The target is a trichome birefringence-like C-terminal domain-containing protein from flowering plants (Mesangiospermae), and the sequence here may be just one domain of it. Its site spans a group of strands near the N-terminus, a helix near the C-terminus and the loops around them.

Target sequence: MVIWTEFFVDSKEINTNGTLSSTVNLDRINPIWAKKLQQASYAVISQGNWFGRKTYINRKHKPIGCVNCEGENMTNIRVPSAIRMVFKAAFKFINKCKKCEDLVTVMRTYSMGHFEDGSWLNGGYCNRTQPLREGDLRKDHEAWEIRRVQLEEMERAKREGNKRIELLDVTKAMMLRADAHPGRHWMVKDTNDCLHWCLPGPIDMWSELLLEILKKKS

Starting design, a 93-residue minibinder: MFFYIFLLKFSFMKDYKKTLKYYRKYLKLMREKGLYSPKERIEFLAKELKKAKDEDEIFAILVALYFAAANSGTEINVNLDPNEKYVEVVGIF

Modelled complex:
Amino acid sequence: MVIWTEFFVDSKEINTNGTLSSTVNLDRINPIWAKKLQQASYAVISQGNWFGRKTYINRKHKPIGCVNCEGENMTNIRVPSAIRMVFKAAFKFINKCKKCEDLVTVMRTYSMGHFEDGSWLNGGYCNRTQPLREGDLRKDHEAWEIRRVQLEEMERAKREGNKRIELLDVTKAMMLRADAHPGRHWMVKDTNDCLHWCLPGPIDMWSELLLEILKKKS
Amino acid sequence: MFFYIFLLKFSFMKDYKKTLKYYRKYLKLMREKGLYSPKERIEFLAKELKKAKDEDEIFAILVALYFAAANSGTEINVNLDPNEKYVEVVGIF
């Protein structure tokens, strides 16, 4: 089963005159996946890209801030901080799940897109034919910070609970693969696909890595 | 922003080397058949899942199927009842 959800936590989408925003409640897990987790032997959890959508974050029915709401009279929450909050809530639920004692959770680290000279909205493209070199990777890239908060919350969850949590760490490898996106070949509505990956391509590496992680008996 | 959850209700992998061999067999086969789109891969793997009886082969097919679905924003449900194995596409995002 593959379940897509916008957030691990309870959320509501709001459309105001064609402009989409979201409201997120950190105290409630999204029921879509929470119920089904009790029936699973394996869960692979990961994080996609944050596409500039305005997101209001609530805790205990009080707003604590928002993401992508520059210019509003609210605390601006940076994307890595929001990701930390969501992963913290997800791992807390997994650790408290009494029907999940045999569950193997695999956290896949962040896998970035490679839009050049724009965004997914503004004609960004991914026409490289060779991987980047390690020296081309910025040390201050946000992808590193997202990976760091994911790892920190995973390590906290492993210390605080007794569930099996394994790491599928793909961030660096995927940062290098600017050459492995479909680009205009999977174009939808004049948007280059610089988020998904060619087939065959690097995600076949994810499959083999997952099998190796899972060969270890708990 | 999207979060991916891959949920698998299945016996634990029993033989890593056998499962990896099956996975590589399917990867080679999909390449030989020119199945380069997620839709083509999902359809092919759904047919192979229906035929497969070996638990390590089923596991390899499920891993390939789930990453193809996840890579394309395709939500799928899988029924593993031996008498009625199937894959249902629920949505595309």

The binder lays its first strand along the target strand running from Ser41 to Gly48. Its first and third helices meet the target's C-terminal helix, around Asp204 to Lys215. All structures here are computed, and every verdict rests on a predicted interface score, with no affinity measured. Mutations are always in the binder, and each design is built from and compared with the working design, the best so far, which is initially the starting sequence.

Design 1, Leu7Glu/Tyr16His/Leu20Phe, comes out behind in the prediction. Leu7, on the binder's first strand, sits among the target's Met1, Ile3, Lys36, Leu37, Ala40 and Ala43, whereas glutamate only grazes Met1 and Gln39. A charge is probably a poor match for this largely nonpolar patch. In the first helix, His16 hydrogen-bonds to the backbone of target Lys215 but gives up tyrosine's packing on Leu211 and Glu212. Phe20 picks up those residues, apparently without making up the difference.

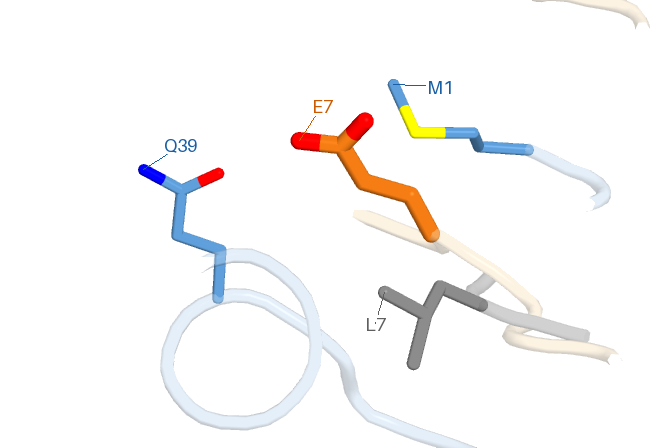
Leu7Glu near target Met1 and Gln39, with the old binder laid onto the new pose; the old side chain is gray, the new one orange and the target's residues blue. Dashes in these pictures mark polar contacts in a single prediction; a bond that most other predictions lack is treated as absent in the text.

Design 2, Phe2Gly/Tyr23Arg, is predicted to bind far worse. Gly2 keeps the backbone hydrogen bond to target Gly48, though glycine may loosen the strand. Arg23, in the first helix, reproduces much of tyrosine's contact with the target's Asp204, Ser207, Glu208 and Leu211. It also forms a salt bridge to Glu208, but the binder's Arg24 loses its own, so the charge pair merely changes hands. The contacts alone do not account for so large a drop.

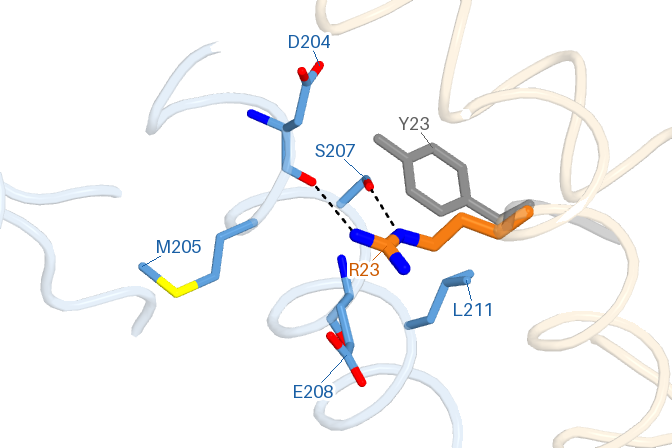
Tyr23Arg with target Asp204, Ser207, Glu208 and Leu211.

With Tyr23Glu/Val63Arg/Ala70Gly, design 3 is far inferior by the score. The model cannot place this binder with confidence, so only the old contacts offer clues. Glu23 would bring a negative charge close to the target's Asp204 and Glu208. Arg63 would put a long, charged side chain where a compact valine rests on Ser207 and Leu210. Gly70 removes only a light touch on target Trp4, but could destabilize the binder's third helix.

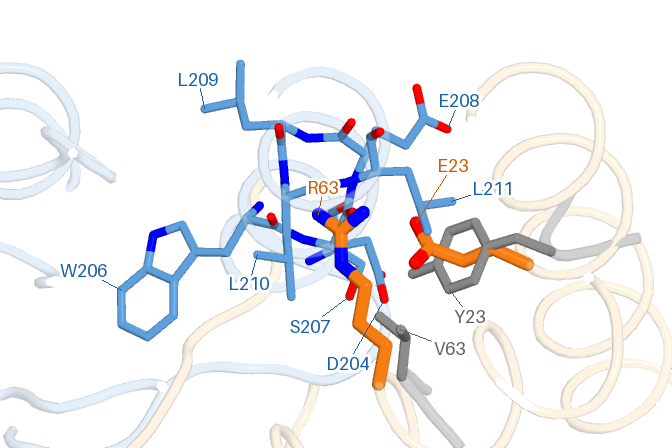
Tyr23Glu and Val63Arg, laid onto the earlier design's pose, beside the target stretch from Asp204 to Leu211.

In design 4, Phe59Tyr/Ser72Asn, the modelled interaction gets weaker. Phe59, in the third helix, bridges the target's strand residue Tyr42 and its helix residues Leu211 and Leu214. Tyrosine holds the leucines but loses Tyr42, perhaps because its hydroxyl fits poorly in this hydrophobic junction. Asn72 leans more firmly on target His196 than serine does, while the binder's Tyr23 loses its hydrogen bond to Asp204.

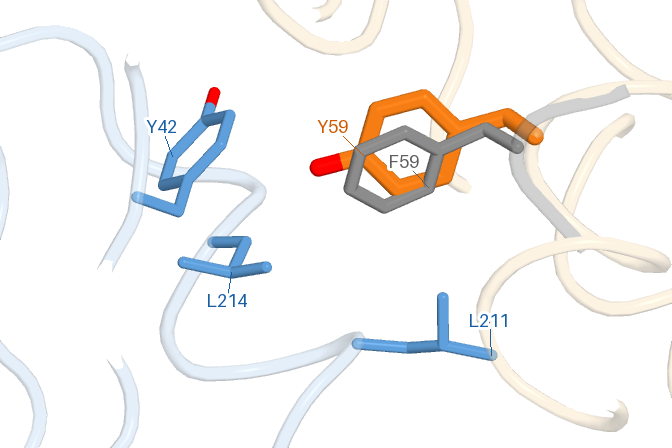
Phe59Tyr with target Tyr42, Leu211 and Leu214.

Design 5, Phe2Tyr/Leu8Ile/Ile76Ala, is less likely to bind, by the model. Tyr2 adds packing on the target's Trp4 and Phe51, and Ile8 preserves leucine's backbone pairing with Ser41 and Tyr42. Ala76, on the second strand, brushes target Val2 just as isoleucine does. These contacts leave the result unexplained, although trimming Ile76 might remove support within the binder.

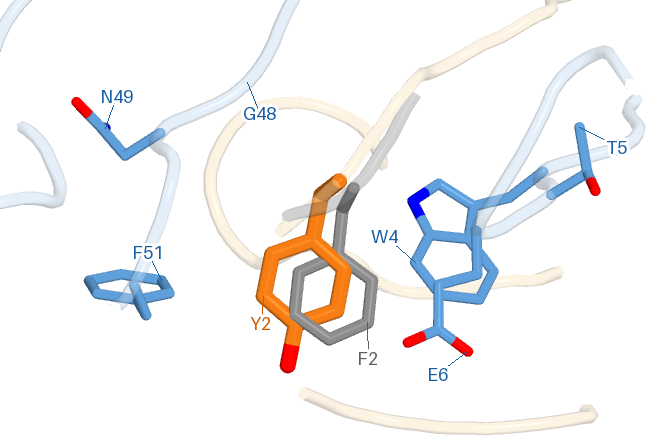
Phe2Tyr with target Trp4, Gly48 and Phe51.

Phe3Arg/Asn71Ile/Gly73Tyr puts design 6 far behind in the prediction. Phe3, on the first strand, nestles against the target's Phe7, Phe8, Gln47 and Val86, and arginine abandons that packing for glancing contacts. At the end of the third helix, Ile71 still touches target Ile203 and reaches Leu199, but its side chain cannot make asparagine's hydrogen bond to the Trp197 backbone. Tyr73 gains packing on Trp4 and His196, which seems too little in return.

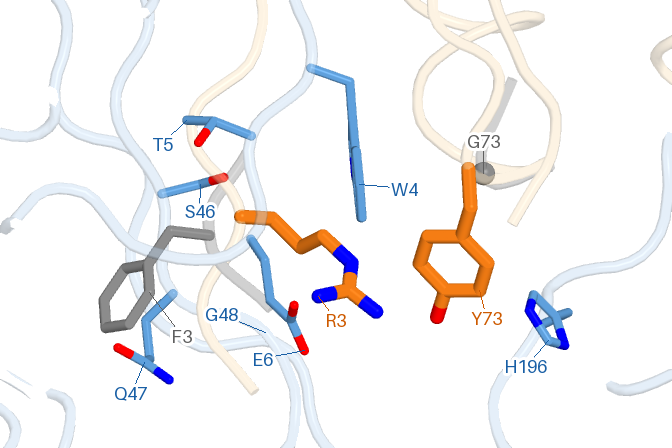
Phe3Arg and Gly73Tyr with target Trp4, Glu6, Gln47 and His196.

Design 7 carries Tyr16Asp/Asn77Tyr, and its modelled interaction is much weaker. Tyr16 covers the target's Leu211, Glu212 and Lys215, but the short aspartate reaches only Lys215 and may be repelled by Glu212. The binder's Met13 and Thr19 also lose Leu211. Position 77 is peripheral with either side chain, which makes position 16 the likelier cause.

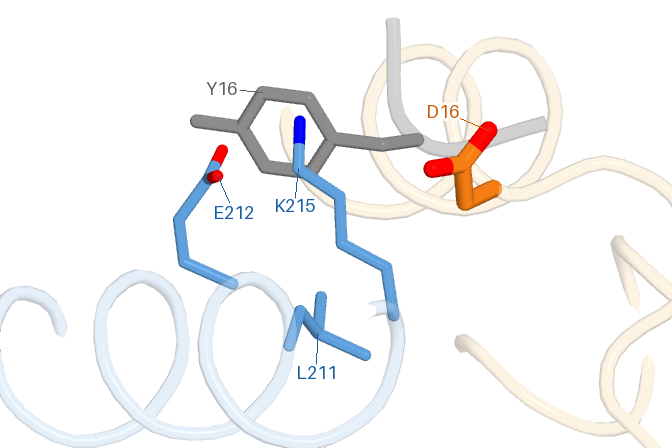
Tyr16Asp with target Leu211, Glu212 and Lys215.

Design 8, Phe3Val/Tyr4Val/Tyr16Leu, is inferior by the score. Val3 still meets the target's Phe7 and Phe8 and gains a backbone bond to Thr5, but falls short of Gln47 and Val86. Val4 keeps Trp4 while losing tyrosine's packing on Gly48 and the backbone bond to Ser46. Leu16 retains the partners of Tyr16. Valine generally suits strands, but here it may be too small to replace the rings.

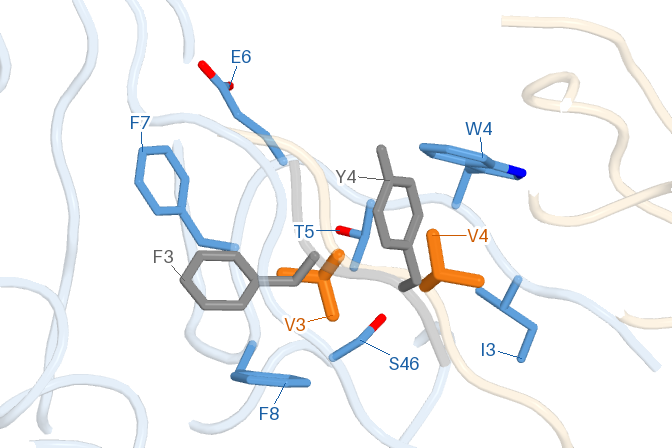
Phe3Val and Tyr4Val with target Trp4, Thr5, Phe7, Phe8 and Ser46.

For design 9, Arg24Ser/Ala70Tyr, the prediction is of worse binding. Tyr70 reaches much further than alanine, hydrogen-bonding to target Arg108 and packing on Ile203 and Trp206. Ser24, however, has no lasting contact where arginine forms a salt bridge with Glu208, and the binder's Leu20 loses Glu208 too. That loss may outweigh the gain, or the new ring may carry a cost of its own.

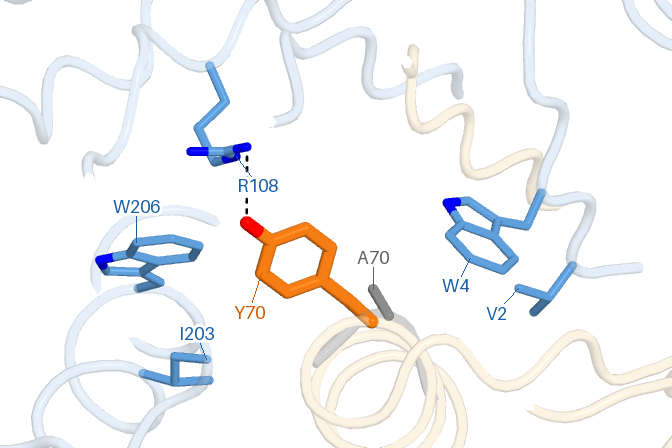
Ala70Tyr with target Arg108, Ile203 and Trp206.

Design 10, Lys9Gly/Met13Ile/Asn71Gln, is far less likely to bind, by the model. In the loop after the binder's first strand, Gly9 gives up lysine's packing on target Gln39. Ile13 keeps only Leu214, losing methionine's reach to Leu211 and Lys215 and the backbone bond to Tyr42. Gln71 preserves the bond to Trp197 and adds packing on Trp186 and Leu199, so the loop mutations are the more plausible culprits.

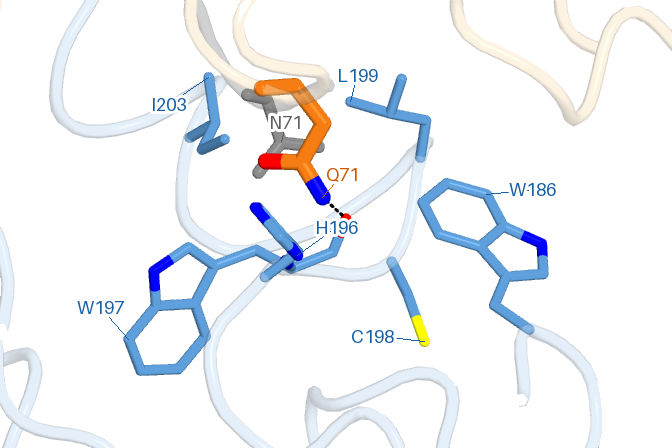
Asn71Gln with target Trp186, Trp197, Leu199 and Ile203.

Design 11, Leu8Ile/Leu27Val, comes out ahead in the prediction. The contacts do not show why. Val27, in the first helix, rests on target Asp204 as leucine does, and the binder's Ala69 gains Val2. Ile8 only skims Ala40 and Tyr42, without the earlier backbone pairing, and other first-strand contacts loosen too. Both mutations are conservative, and since Leu8Ile also appears in design 5, it does not guarantee a gain. The pair is carried forward as the new working design.

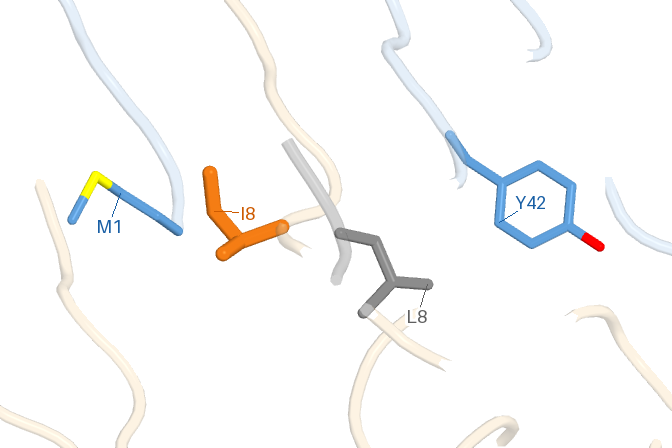
Leu8Ile with target Met1 and Tyr42.

Ala69Asp/Glu75Pro weakens the modelled interaction in design 12. Ala69, in the third helix, packs on target Val2, and Glu75, on the second strand, packs on Ile3. Neither replacement holds a steady contact, and the binder's Tyr66 shifts from Met1 and Val2 to Val44. Aspartate is probably unwelcome beside a valine, while proline lacks a backbone NH and may distort the strand.

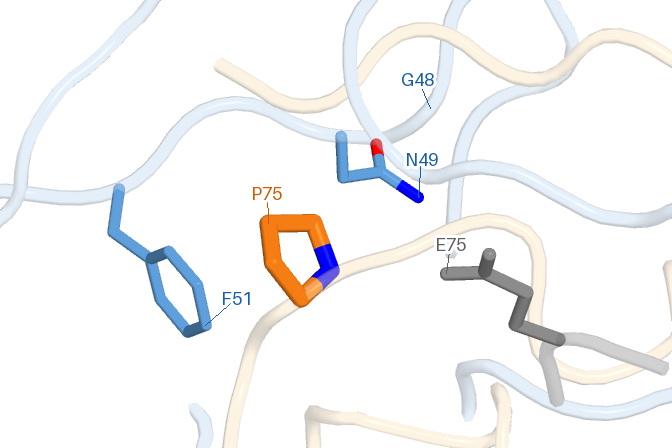
Glu75Pro, with the old binder laid onto the new pose, and target Gly48, Asn49 and Phe51.

Design 13, Phe2Tyr/Leu7Val/Leu20Tyr, is predicted to bind much worse. Tyr2 trades packing on target Glu6 for a backbone bond to Gly48. Val7 pairs with the Met1 backbone and packs on Ala40, where leucine's contacts in the working design are faint, and Tyr20 meets Glu208 as leucine does. None of this looks harmful. The clearer losses lie elsewhere, as the binder's Tyr66 lets go of Met1 and Ala69 of Val2, but they may not explain the whole drop.

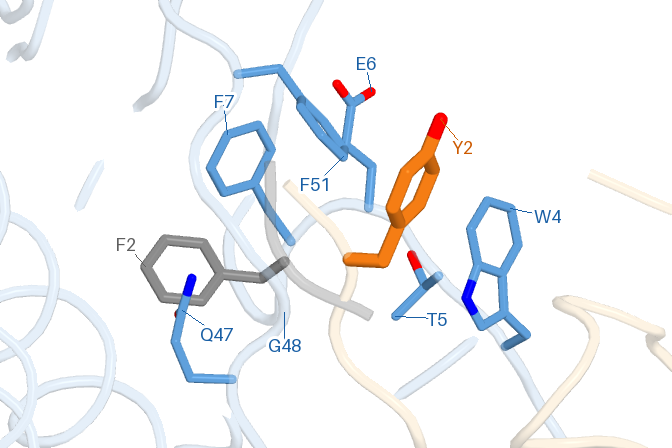
Phe2Tyr with target Trp4, Glu6, Gly48 and Phe51.

By the score, design 14, Tyr4Leu/Tyr16Leu, is inferior to the working design. Position 4 touches the target's strands only lightly with either residue, and Leu16 again keeps Leu211, Glu212 and Lys215. Apart from the binder's Lys9 losing Gln39, the contacts reveal little. Together with design 8, this suggests that at least one of these tyrosines offers something a smaller aliphatic side chain does not.

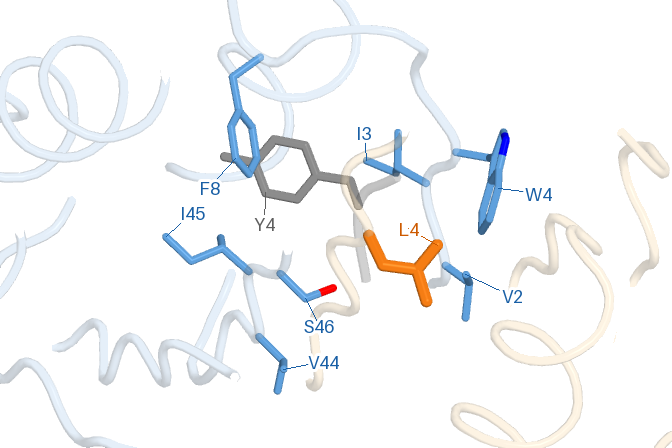
Tyr4Leu with target Val2, Ile3, Trp4, Val44 and Ile45.

Design 15, Tyr66Val/Phe67Ile, falls far behind in the prediction. Both positions are in the third helix. Val66 keeps target Val2 but loses tyrosine's packing and hydrogen bond at Met1. Ile67 keeps Ile203, Trp206 and Ser207 but no longer reaches Leu210. The smaller side chains probably leave this face underfilled, and their branching near the backbone is less favorable in a helix.

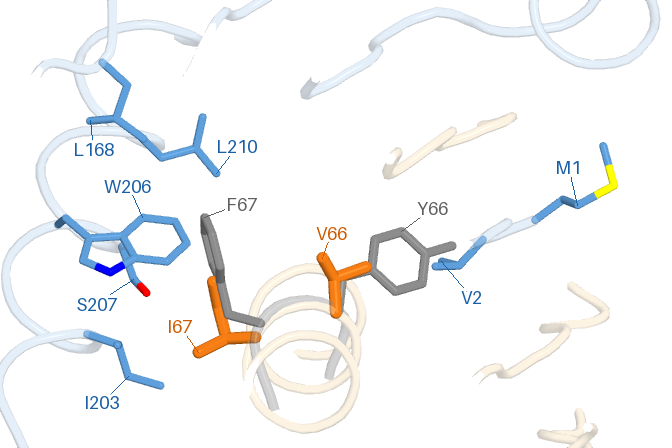
Phe67Ile and Tyr66Val with target Met1, Val2, Ile203, Trp206 and Leu210.

Design 16, Phe3Tyr/Phe12Lys/Glu84Lys, is predicted to bind better. Phe3 makes only light contact in the working design, whereas Tyr3 packs on the target's Glu6, Phe7, Phe8, Gln47, Val86 and Phe87 and forms a backbone bond to Thr5. This recovers and extends the aromatic packing of the starting design. In the loop, Lys12 keeps target Tyr42 and exchanges Asp102 for Ser41, while the binder's Lys9 gains hydrogen bonds to the backbones of Lys36 and Gln38. Position 84 has no steady contact before or after. Tyr3 is a plausible contributor, though no variant isolates it, and all three mutations join the working design.

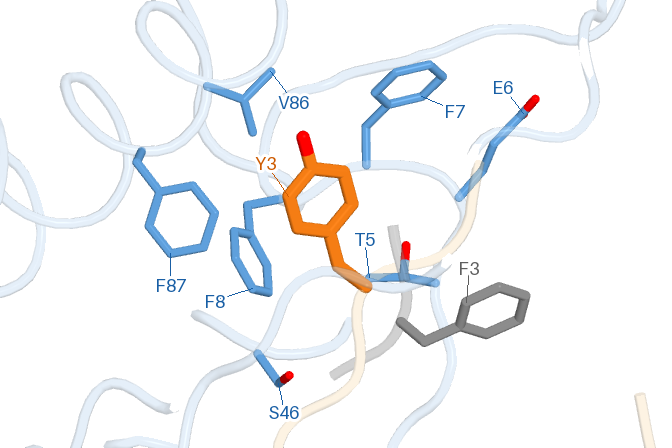
Phe3Tyr with target Thr5, Glu6, Phe7, Phe8, Val86 and Phe87.

With Tyr16Gln/Phe59Val, design 17 has a much weaker modelled interaction. Gln16 hydrogen-bonds to target Glu212 and keeps Lys215, but leaves Leu211. Val59 loses Tyr42 and only grazes Leu211 and Leu214. The binder's Lys9 also loses its new hydrogen bonds. Both mutations withdraw packing from Leu211, and a new polar contact appears to be poor compensation.

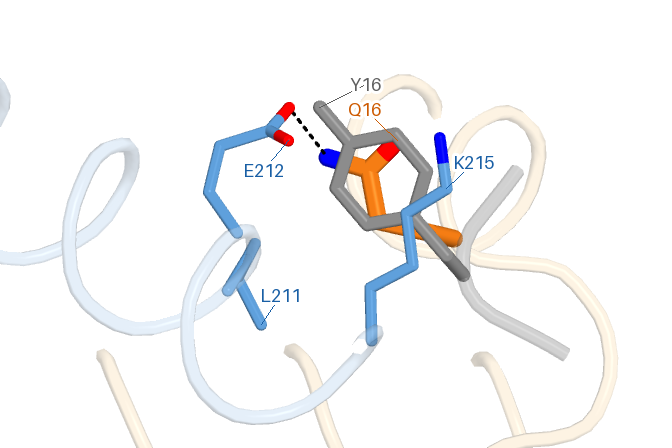
Tyr16Gln with target Leu211, Glu212 and Lys215.

The overall best is design 16, which differs from the start by Phe3Tyr/Leu8Ile/Phe12Lys/Leu27Val/Glu84Lys. It is far superior to the start by the score, and its predicted interface is confident. In this model the binder's Ile8 again pairs with the backbone of target Ser41 and Tyr42, and its Tyr4 hydrogen-bonds to Arg108.

Final sequence: MFYYIFLIKFSKMKDYKKTLKYYRKYVKLMREKGLYSPKERIEFLAKELKKAKDEDEIFAILVALYFAAANSGTEINVNLDPNKKYVEVVGIF

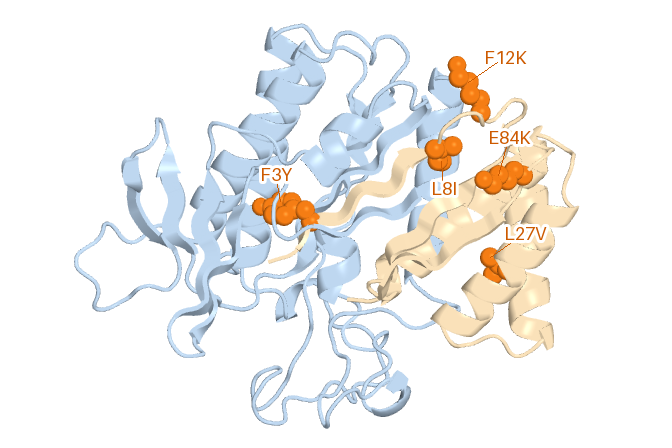
The whole final complex, with the target pale blue, the binder pale orange and the side chains that differ from the start as orange spheres.

Because every design changes several positions, what this target wants is inferred from patterns. The predictions favor a first strand that pairs with the target's backbone, with an aromatic ring at binder position 3 against the target's Phe7, Phe8 and Val86, tyrosine at 4 and leucine at 7. In the following loop, they favor keeping Lys9 near the target's Lys36 and Gln38, and a long, flexible methionine at 13.

Along the target's C-terminal helix, the predictions favor broad side chains, with the binder's Tyr16 and Phe59 covering Leu211, and its Phe67 and compact Val63 against Ser207 and Leu210. The polar partners worth keeping are the binder's Tyr23 for Asp204 and Ser207, Arg24 for Glu208, Arg41 for Asp204 and Asn71 for the Trp197 backbone. The binder's Tyr66 and small Ala69 suit the target's N-terminus. Designs fare worse in the model when they put charges on the nonpolar patches or acids near the target's acidic residues, shrink the aromatic side chains, or bring glycine or proline into the contacting segments. Extra contacts at the mutated position are no assurance of a better prediction, especially when established ones are lost elsewhere.